# Redesigning a Helical Minibinder Against MoaE: A Worked Example

The target is MoaE, a molybdenum cofactor biosynthesis protein from Archaea, shown here as a sequence that may be one domain of the whole.

Target sequence: MIALRRTRIDVEAVLDTVRRQDAGAVAVFLGTVRADPGVRALDYEVFGPMARAKLREVADAARARFGVLAMSIVHRLGHVPLGEDAVVIACSAPHRAAAFEACAWTMDEVKRIVPIWKSELPPSPAKARARKRRKDRAGPRRPRASPPRRG

The binder is a 91-residue helical minibinder.

Starting binder sequence: SEKSEKLKADIQKIIELLEEFKAVAQEDDQEKKAEILVKLKNIVEDKIDDLEDRQEVHAIVKQGLKQVGGLYNKEAIQKAIEKLEELKAEQ

The predicted pose of the binder on its target:
């Protein structure tokens, strides 16, 4: 399954698409939105028509390279809240080594060649403005023992 | 400053990629366009370290790359280049 979805990814449904009687392993990668300083959420968008075709290209290359039995890549578009999945990669193979290697390689290739862009959404406008004012007042940054709060 | 010079260099690379994209924006070579779009994405996401600078540059590039009816607008791309030149000069 290669899909772009604007709704929450059903991870169990994605895993079911790669289950095979001849598979001794299923590996999965969940790209989740973490809490970074100054980031409230991520927004994902595509530019141009090539994103799905590039995802298919990555999946086909992973099958050829690692001999996986099935592979699914589902990428979420739009607003993705903290703690939710932005991408799910699932693959099945006869044995665990090929499944893990293919899964990791696939995520690296998605980042390398697929034109899916993320925007780092700030906190409320008041918090974003306050952070900017502290940066302006502090002047050039010097080496410090600890980072500023929220970072 | 070193921070300021790095941001200027990253912005300059983005300007160069936008000029390249503008030249092919309305051609049929979707593969070439996707290649340039990925290069732009990777600089903005991976090379611009300061969050506020990254958000500002991303907003300018996104506005320039807006499509109307599946078509890129060369004038919008040019305006994004001009805004990035201004941002670079302010550093």
């Amino acid at each position: 399954m290669i899909a772009l979805r604007r709704t929450r990814i059903d991870v169990e449904a994605v895993l079911d698409t790669v289950r095979r009687q001849d598979a001794g392993a299923v590996a999965v990668f969940l790209g989740t939105v973490r809490a970074d300083p100054g980031v409230r959420a991520l927004d994902y968008e595509v530019f141009g028509p090539m994103a799905r075709a590039k995802l298919r290209e990555v999946a086909d290359a992973a099958r050829a390279r690692f001999g996986v039995l099935a592979m699914s890549i589902v990428h979420r578009l739009g607003h993705v809240p903290l703690g939710e999945d932005a991408v799910v990669i699932a693959c099945s193979a006869p044995h665990r080594a090929a499944a893990f290697e293919a899964c990791a390689w696939t995520m690296d290739e998605v980042k390398r060649i697929v034109p899916i862009w993320k925007s780092e959404l700030p906190p409320s406008p008041a918090k974003a403005r306050a952070r900017k004012r502290r940066k302006d007042r502090a002047g050039p940054r010097r080496p410090r023992a600890s980072p500023p709060r929220r970072g | 400053s070193e921070k300021s010079e790095k941001l200027k260099a990253d912005i300059q690379k983005i300007i160069e990629l936008l000029e390249e994209f503008k030249a092919v924006a309305q051609e049929d070579d979707q593969e070439k366009k996707a290649e340039i779009l990925v290069k732009l994405k990777n600089i903005v996401e991976d090379k611009i370290d300061d969050l506020e600078d990254r958000q500002e540059v991303h907003a300018i590039v996104k506005q320039g790359l807006k499509q109307v009816g599946g078509l890129y607008n060369k004038e919008a791309i040019q305006k994004a280049i001009e805004k990035l030149e201004e941002l670079k000069a302010e550093q």

All structures and outcomes below are computed, and no experiment stands behind them.

The site on the target mixes greasy and charged surface. F47, P49, M50, I113, V114, P115 and W117 offer nonpolar contact, with G38 and V39 at another edge. Among them lie the acids D43, E45 and E120 and the bases K54, K111 and K118. The binder meets this surface mainly with helices 2 and 3. In the starting model, V38 on helix 2 rests against I113, V114 and P115, while E31 pairs with K54. On helix 3, L51 covers G38 and V39, R54 pairs with E120, and H58 meets W117 and S119.

Each mutant below carries one or more substitutions and is compared with the parent, the best design so far. The starting design is the first parent.

## 1. D10L, Q12E, K62R

This mutant changes two helix 1 positions, 10 and 12, and one on helix 3, position 62. It scores above the parent and becomes the new parent. Binder residues 10 and 12 have no steady target contact before or after. At 62, lysine pairs with the target's E45 and lies against E45 and F47; arginine keeps the charge pairing but leans on W117 instead. Both side chains are positive, which probably explains why the pairing survives. The contacts do not show which substitution brings the gain.

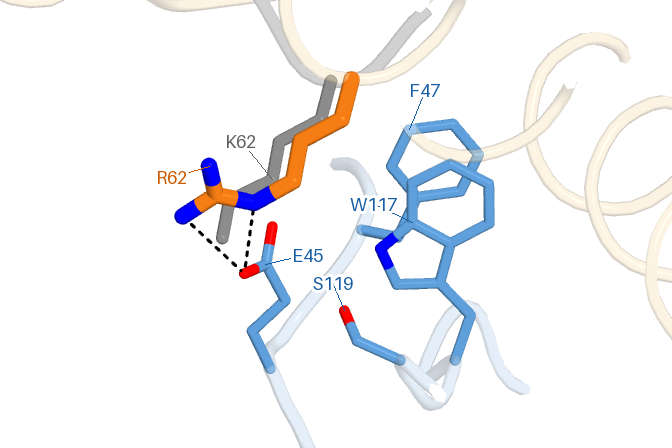
K62R beside target residues E45, F47, W117 and S119, with the old side chain in gray, the new one in orange and the target in blue. In every panel, a dashed line is a polar contact in that particular model; a bond that most other predictions lack is treated as absent in the text.

## 2. Q30R, V38A, L51F

Two substitutions fall on helix 2 and one, L51F, on helix 3. The modelled interface deteriorates sharply, and the parent stays. R30 still touches P49 and M50, and F51 still covers G38, V39 and E120. A38, however, reaches only I113, where V38 also met V114 and P115. Alanine's smaller side chain likely covers too little of this nonpolar patch, though the three changes are not separated.

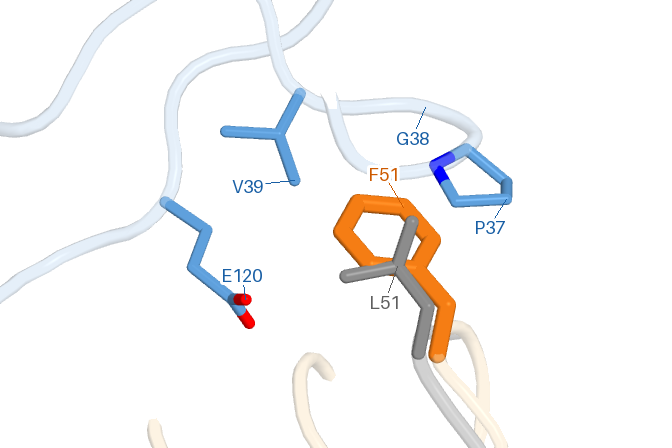
L51F beside target residues P37, G38, V39 and E120.

## 3. Q30L, E31A

These neighbors sit on helix 2, facing P49, M50 and K54 of the target. The mutant is much less likely to bind, by the model, so the parent is kept. L30 holds the same contacts with P49 and M50 that Q30 had. E31, by contrast, pairs with K54 and touches M50, while A31 has only a faint contact with M50. Losing a negative charge opposite a lysine is a plausible cause, but Q30L cannot be excluded.

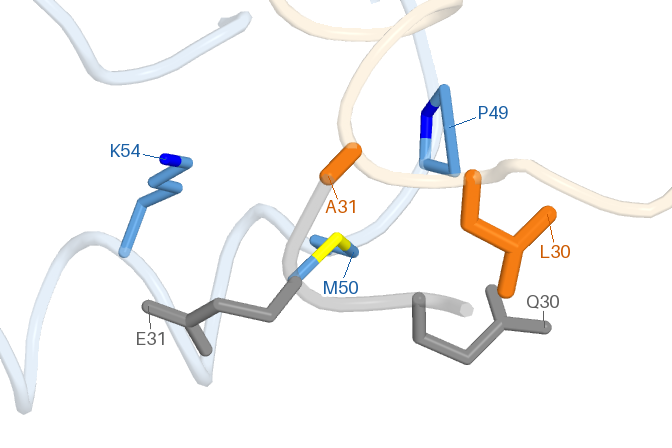
Q30L and E31A beside target residues P49, M50 and K54.

## 4. L51I, Q55M

Both positions lie on helix 3, near the target's E120. This mutant scores below the parent, which remains in place. I51 keeps V39 and E120 but loses G38. The side chain of Q55 hydrogen-bonds to the backbone of E120; M55 merely lies against that residue. Methionine's nonpolar side chain is probably a poor stand-in for a polar one here, although the change at 51 may contribute.

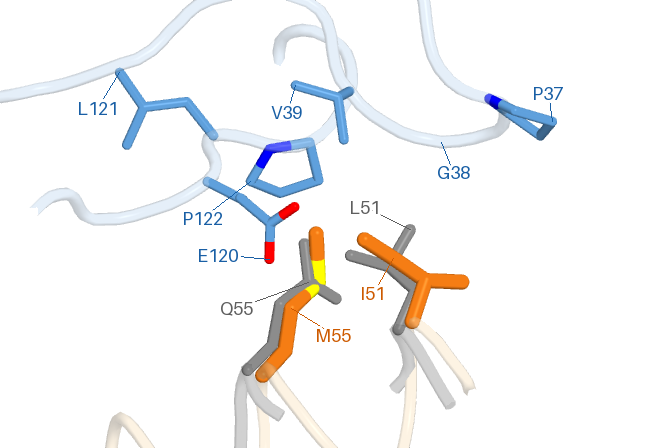
L51I and Q55M beside target residues P37, G38, V39, E120, L121 and P122.

## 5. N42D, R62I

Position 42 is on helix 2 and position 62 on helix 3. The modelled interface becomes far worse, and the substitutions are dropped. N42 has only marginal contact with K111 and R112, and D42 has none that lasts. R62 pairs with E45 and lies against W117, whereas I62 sits on F47 and W117. The isoleucine gains greasy contact but has no charge to offer the acid, a likely though unisolated reason for the fall.

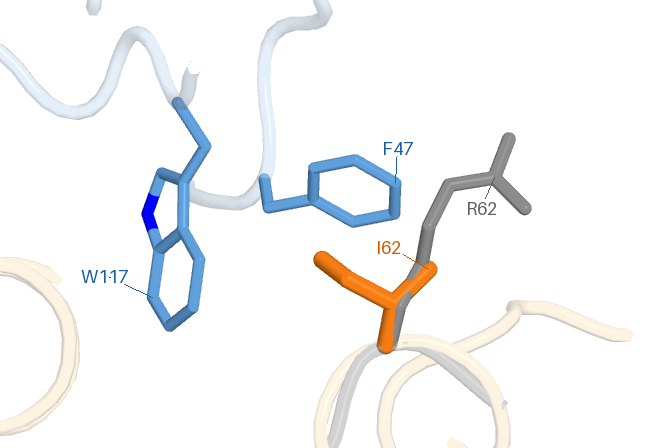
R62I beside target residues F47 and W117, with the old binder laid onto the new pose.

## 6. V38Q

Here a single helix 2 residue changes, at the center of the patch formed by I113, V114 and P115. The mutant scores far below the parent and is not carried forward. Q38 keeps contact with I113 and gains a hydrogen bond to the backbone of R112, but it gives up V114 and P115. The binder also shifts, and E31 loses its pairing with K54. A polar side chain seems ill suited to this nonpolar patch, and one new hydrogen bond does not make up for it in the prediction.

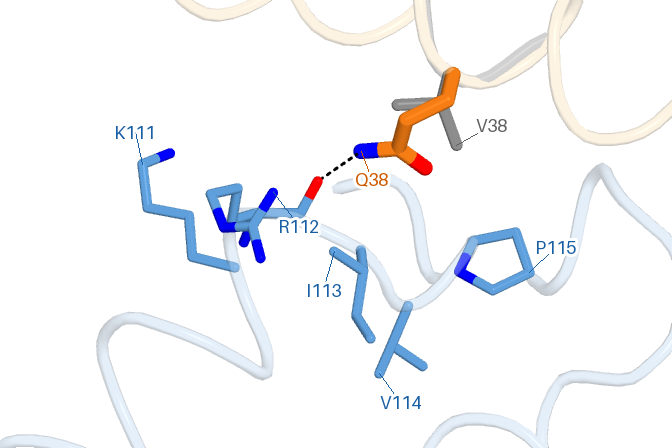
V38Q beside target residues K111, R112, I113, V114 and P115, with the old binder laid onto the new pose.

## 7. K33R, E45K

Both substitutions are on helix 2, the second reversing a charge. By the model, this mutant is far less likely to bind, and the parent stands. The prediction no longer settles on a trustworthy placement, so the new contacts cannot be read. In the parent, K33 rests on P49, while E45 touches W117 and K118 and hydrogen-bonds to the backbone of K118. A lysine at 45 would bring positive charge toward K118, a probable source of trouble, but K33R is not ruled out.

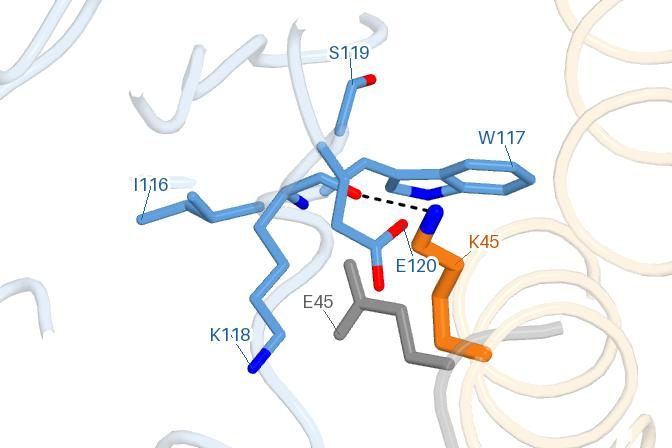
E45K beside target residues I116, W117, K118, S119 and E120.

## 8. K33R, A34S, K41P

Three helix 2 positions change together. The outcome is a steep drop in the modelled interface, and the parent is retained. Again the binder has no reliable placement. In the parent, K33 and A34 lie on P49, and K41 touches F47 and W117 while its side chain hydrogen-bonds to the backbone of K111 and V114. Proline cannot supply that hydrogen-bonding side chain, which may matter most, but the set does not show which change is to blame.

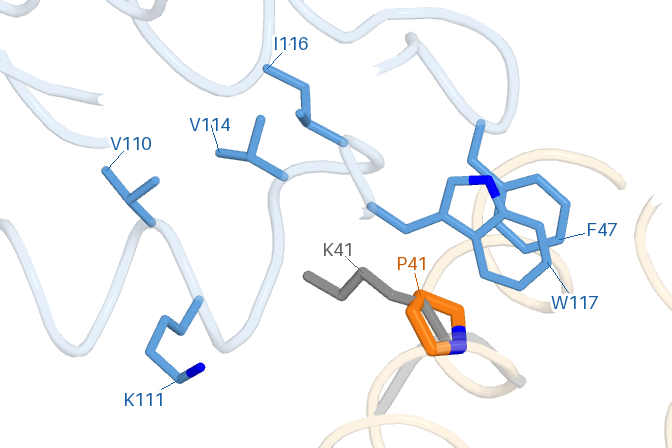
K41P beside target residues F47, V110, K111, V114, I116 and W117, with the mutant laid onto the parent's pose.

## 9. H58L

This lone substitution is on helix 3, opposite W117, K118 and S119. It scores below the parent and is set aside. L58 still covers W117 and S119, but the hydrogen bond from H58 to the backbone of K118 is gone. Nearby, K41 leaves F47, and both E45 and R62 leave W117. Greasy contact alone appears not to replace the polar contact.

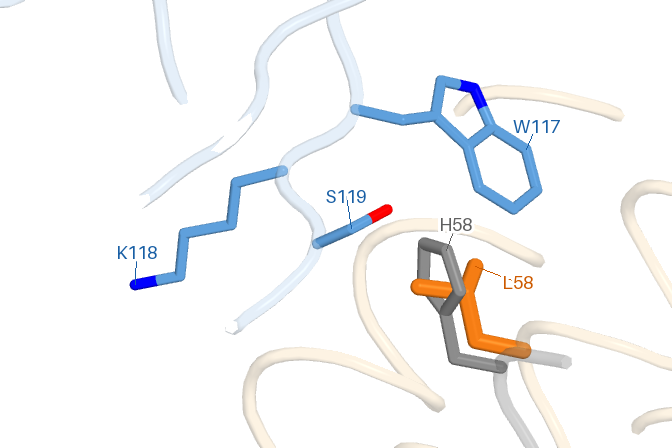
H58L beside target residues W117, K118 and S119.

## 10. H58N

The same position now receives a smaller polar residue. The mutant is more likely to bind, by the model, and becomes the new parent. N58 hydrogen-bonds to W117 and S119 and still lies against S119, while H58 had bonded to the backbone of K118. The pose shifts, moving A34 from P49 to M50 and bringing L40 onto W117. Since this is the only substitution, the gain belongs to it, and asparagine's ability to hydrogen-bond is a reasonable explanation.

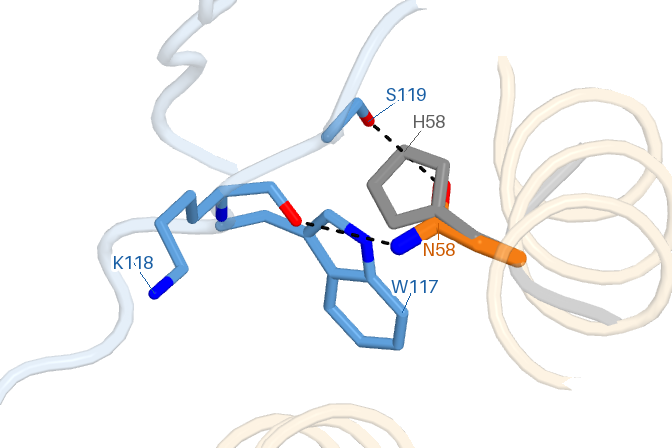
H58N beside target residues W117, K118 and S119, with the old binder laid onto the new pose.

## 11. E45D, R62K

One change shortens an acid on helix 2; the other returns position 62 to lysine. The modelled interface improves, and both substitutions enter the parent. D45 has only slight contact with K118, whose backbone E45 had hydrogen-bonded. R62 pairs with D43 and E45 and also meets W117 and S119; K62 keeps just the pairing with D43 and its contact with W117. Y72 now touches F47. Because the listed contacts mostly shrink, they do not explain the gain.

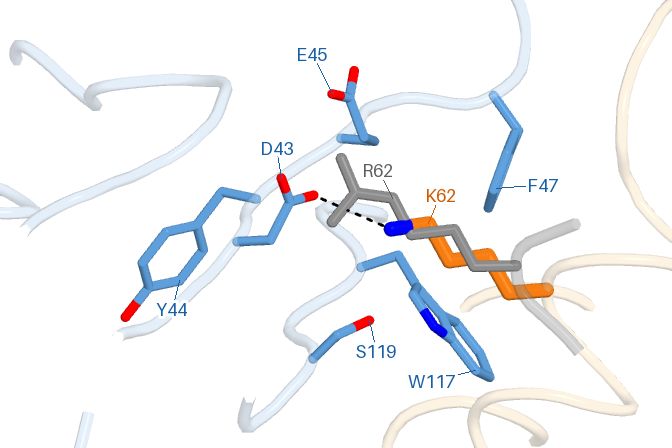
R62K beside target residues D43, Y44, E45, F47, W117 and S119.

## 12. A34D, Q55N

Position 34 is on helix 2 and position 55 on helix 3. This mutant falls far below the parent, which is unchanged. D34 touches M50 and K54, whereas A34 met M50 alone. Q55 hydrogen-bonds to the backbone of G38 and E120, but N55 retains only a weak contact with E120. Asparagine's shorter side chain may fail to reach, though the pose also moves and A34D could share the cost.

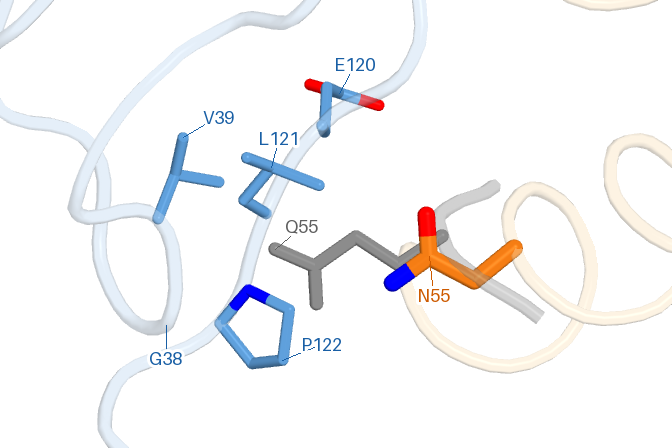
Q55N beside target residues G38, V39, E120, L121 and P122.

## 13. L51Q, Q55D, Y72T

Two helix 3 residues and one loop residue, Y72, change at once. The result is a poorer predicted interface, so the parent carries on. Q51 trades contact with G38, V39 and E120 for a hydrogen bond to the backbone of P37. D55 hydrogen-bonds to S124 but sits close to E120, and T72 loses both F47 and the hydrogen bond to the backbone of G48. Two acids near each other, D55 and E120, probably repel, but any of the three changes could be costly.

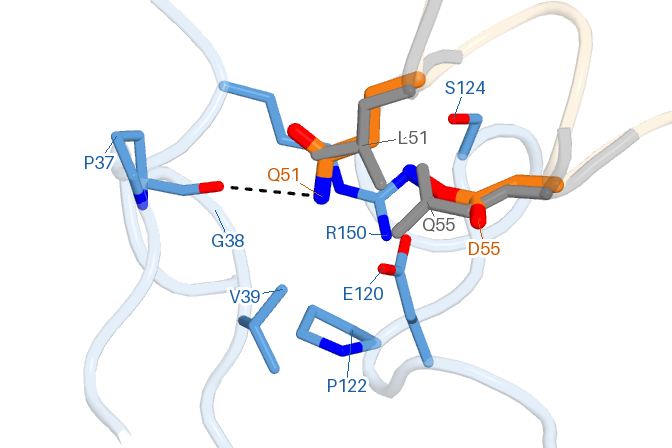
L51Q and Q55D beside target residues P37, G38, V39, E120, P122, S124 and R150.

## 14. Q30P

This substitution places proline at position 30 on helix 2. The mutant scores level with the parent, which is kept. P30 rests against P49 and M50 just as Q30 does, and K62 adds a pairing with E45. The unchanged nonpolar contact fits the unchanged outcome.

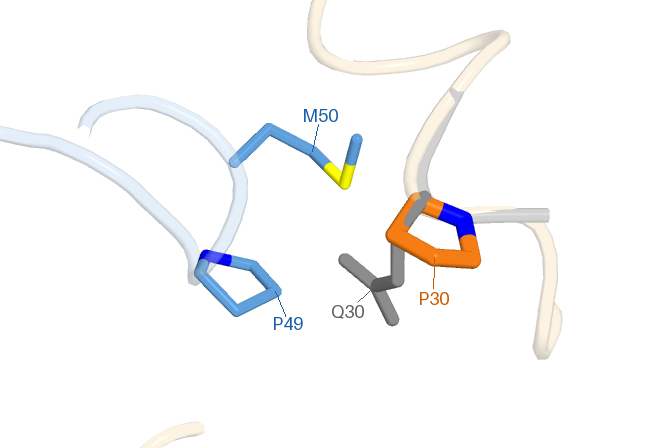
Q30P beside target residues P49 and M50.

## 15. R54S, K62F

Both positions are on helix 3, and both side chains are positive in the parent. The modelled interface deteriorates severely, and the parent survives. No dependable placement emerges, so the new contacts are unknown. The parent's R54 pairs with E120, and its K62 pairs with D43 while touching W117. Removing two positive charges that face acids is the likely problem, though their shares cannot be told apart.

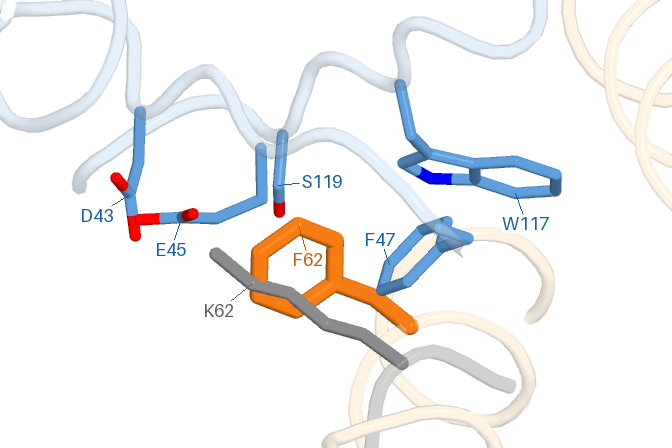
K62F beside target residues D43, E45, F47, W117 and S119.

## The final design

The best design is the mutant from section 11. It scores far above the starting design and differs from it by D10L, Q12E, E45D and H58N; position 62 is lysine again.

Final binder sequence: SEKSEKLKALIEKIIELLEEFKAVAQEDDQEKKAEILVKLKNIVDDKIDDLEDRQEVNAIVKQGLKQVGGLYNKEAIQKAIEKLEELKAEQ

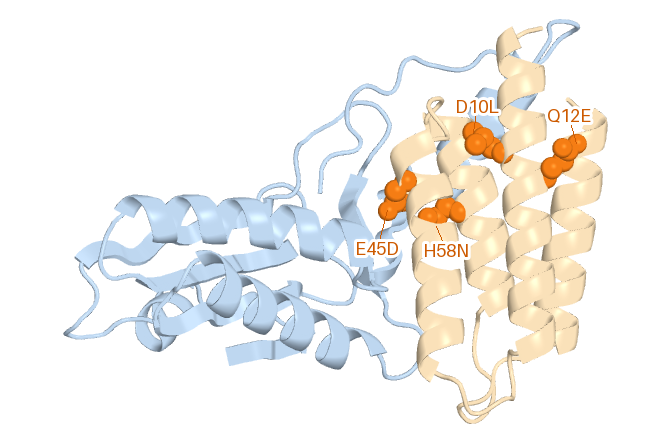
The whole final complex, with the target in pale blue, the binder in pale orange and the side chains that differ from the start as orange spheres.

## What this target wants from a binder

The predictions favor a binder that matches greasy surface with greasy side chains and places charge or hydrogen bonds where the target can answer them.

The clearest lessons come from single substitutions. At 38, facing I113, V114 and P115, valine is favored over glutamine, and the mutant with alanine also fares badly. At 58, facing W117 and S119, asparagine is favored over histidine, and histidine over leucine. Position 30 accepts glutamine or proline against P49 and M50.

Other lessons are less certain because changes came together. Position 62 seems to want a positive side chain near D43 and E45: lysine and arginine both appear in improved designs, while isoleucine and phenylalanine appear in much weaker ones. Arginine at 54, opposite E120, and an acid at 31, opposite K54, also look worth keeping. Glutamine at 55 suits the backbone of G38 and E120 better than the methionine, asparagine or aspartate mutants suggest. Leucine at 51 and tyrosine at 72 are sensible to retain. Near K118, position 45 tolerates either acid, but lysine there is a risk. K41 is best left alone.

What to avoid, by these predictions, is polarity against the I113 to P115 patch, lost positive charge beside D43, E45 and E120, and added negative charge near E120.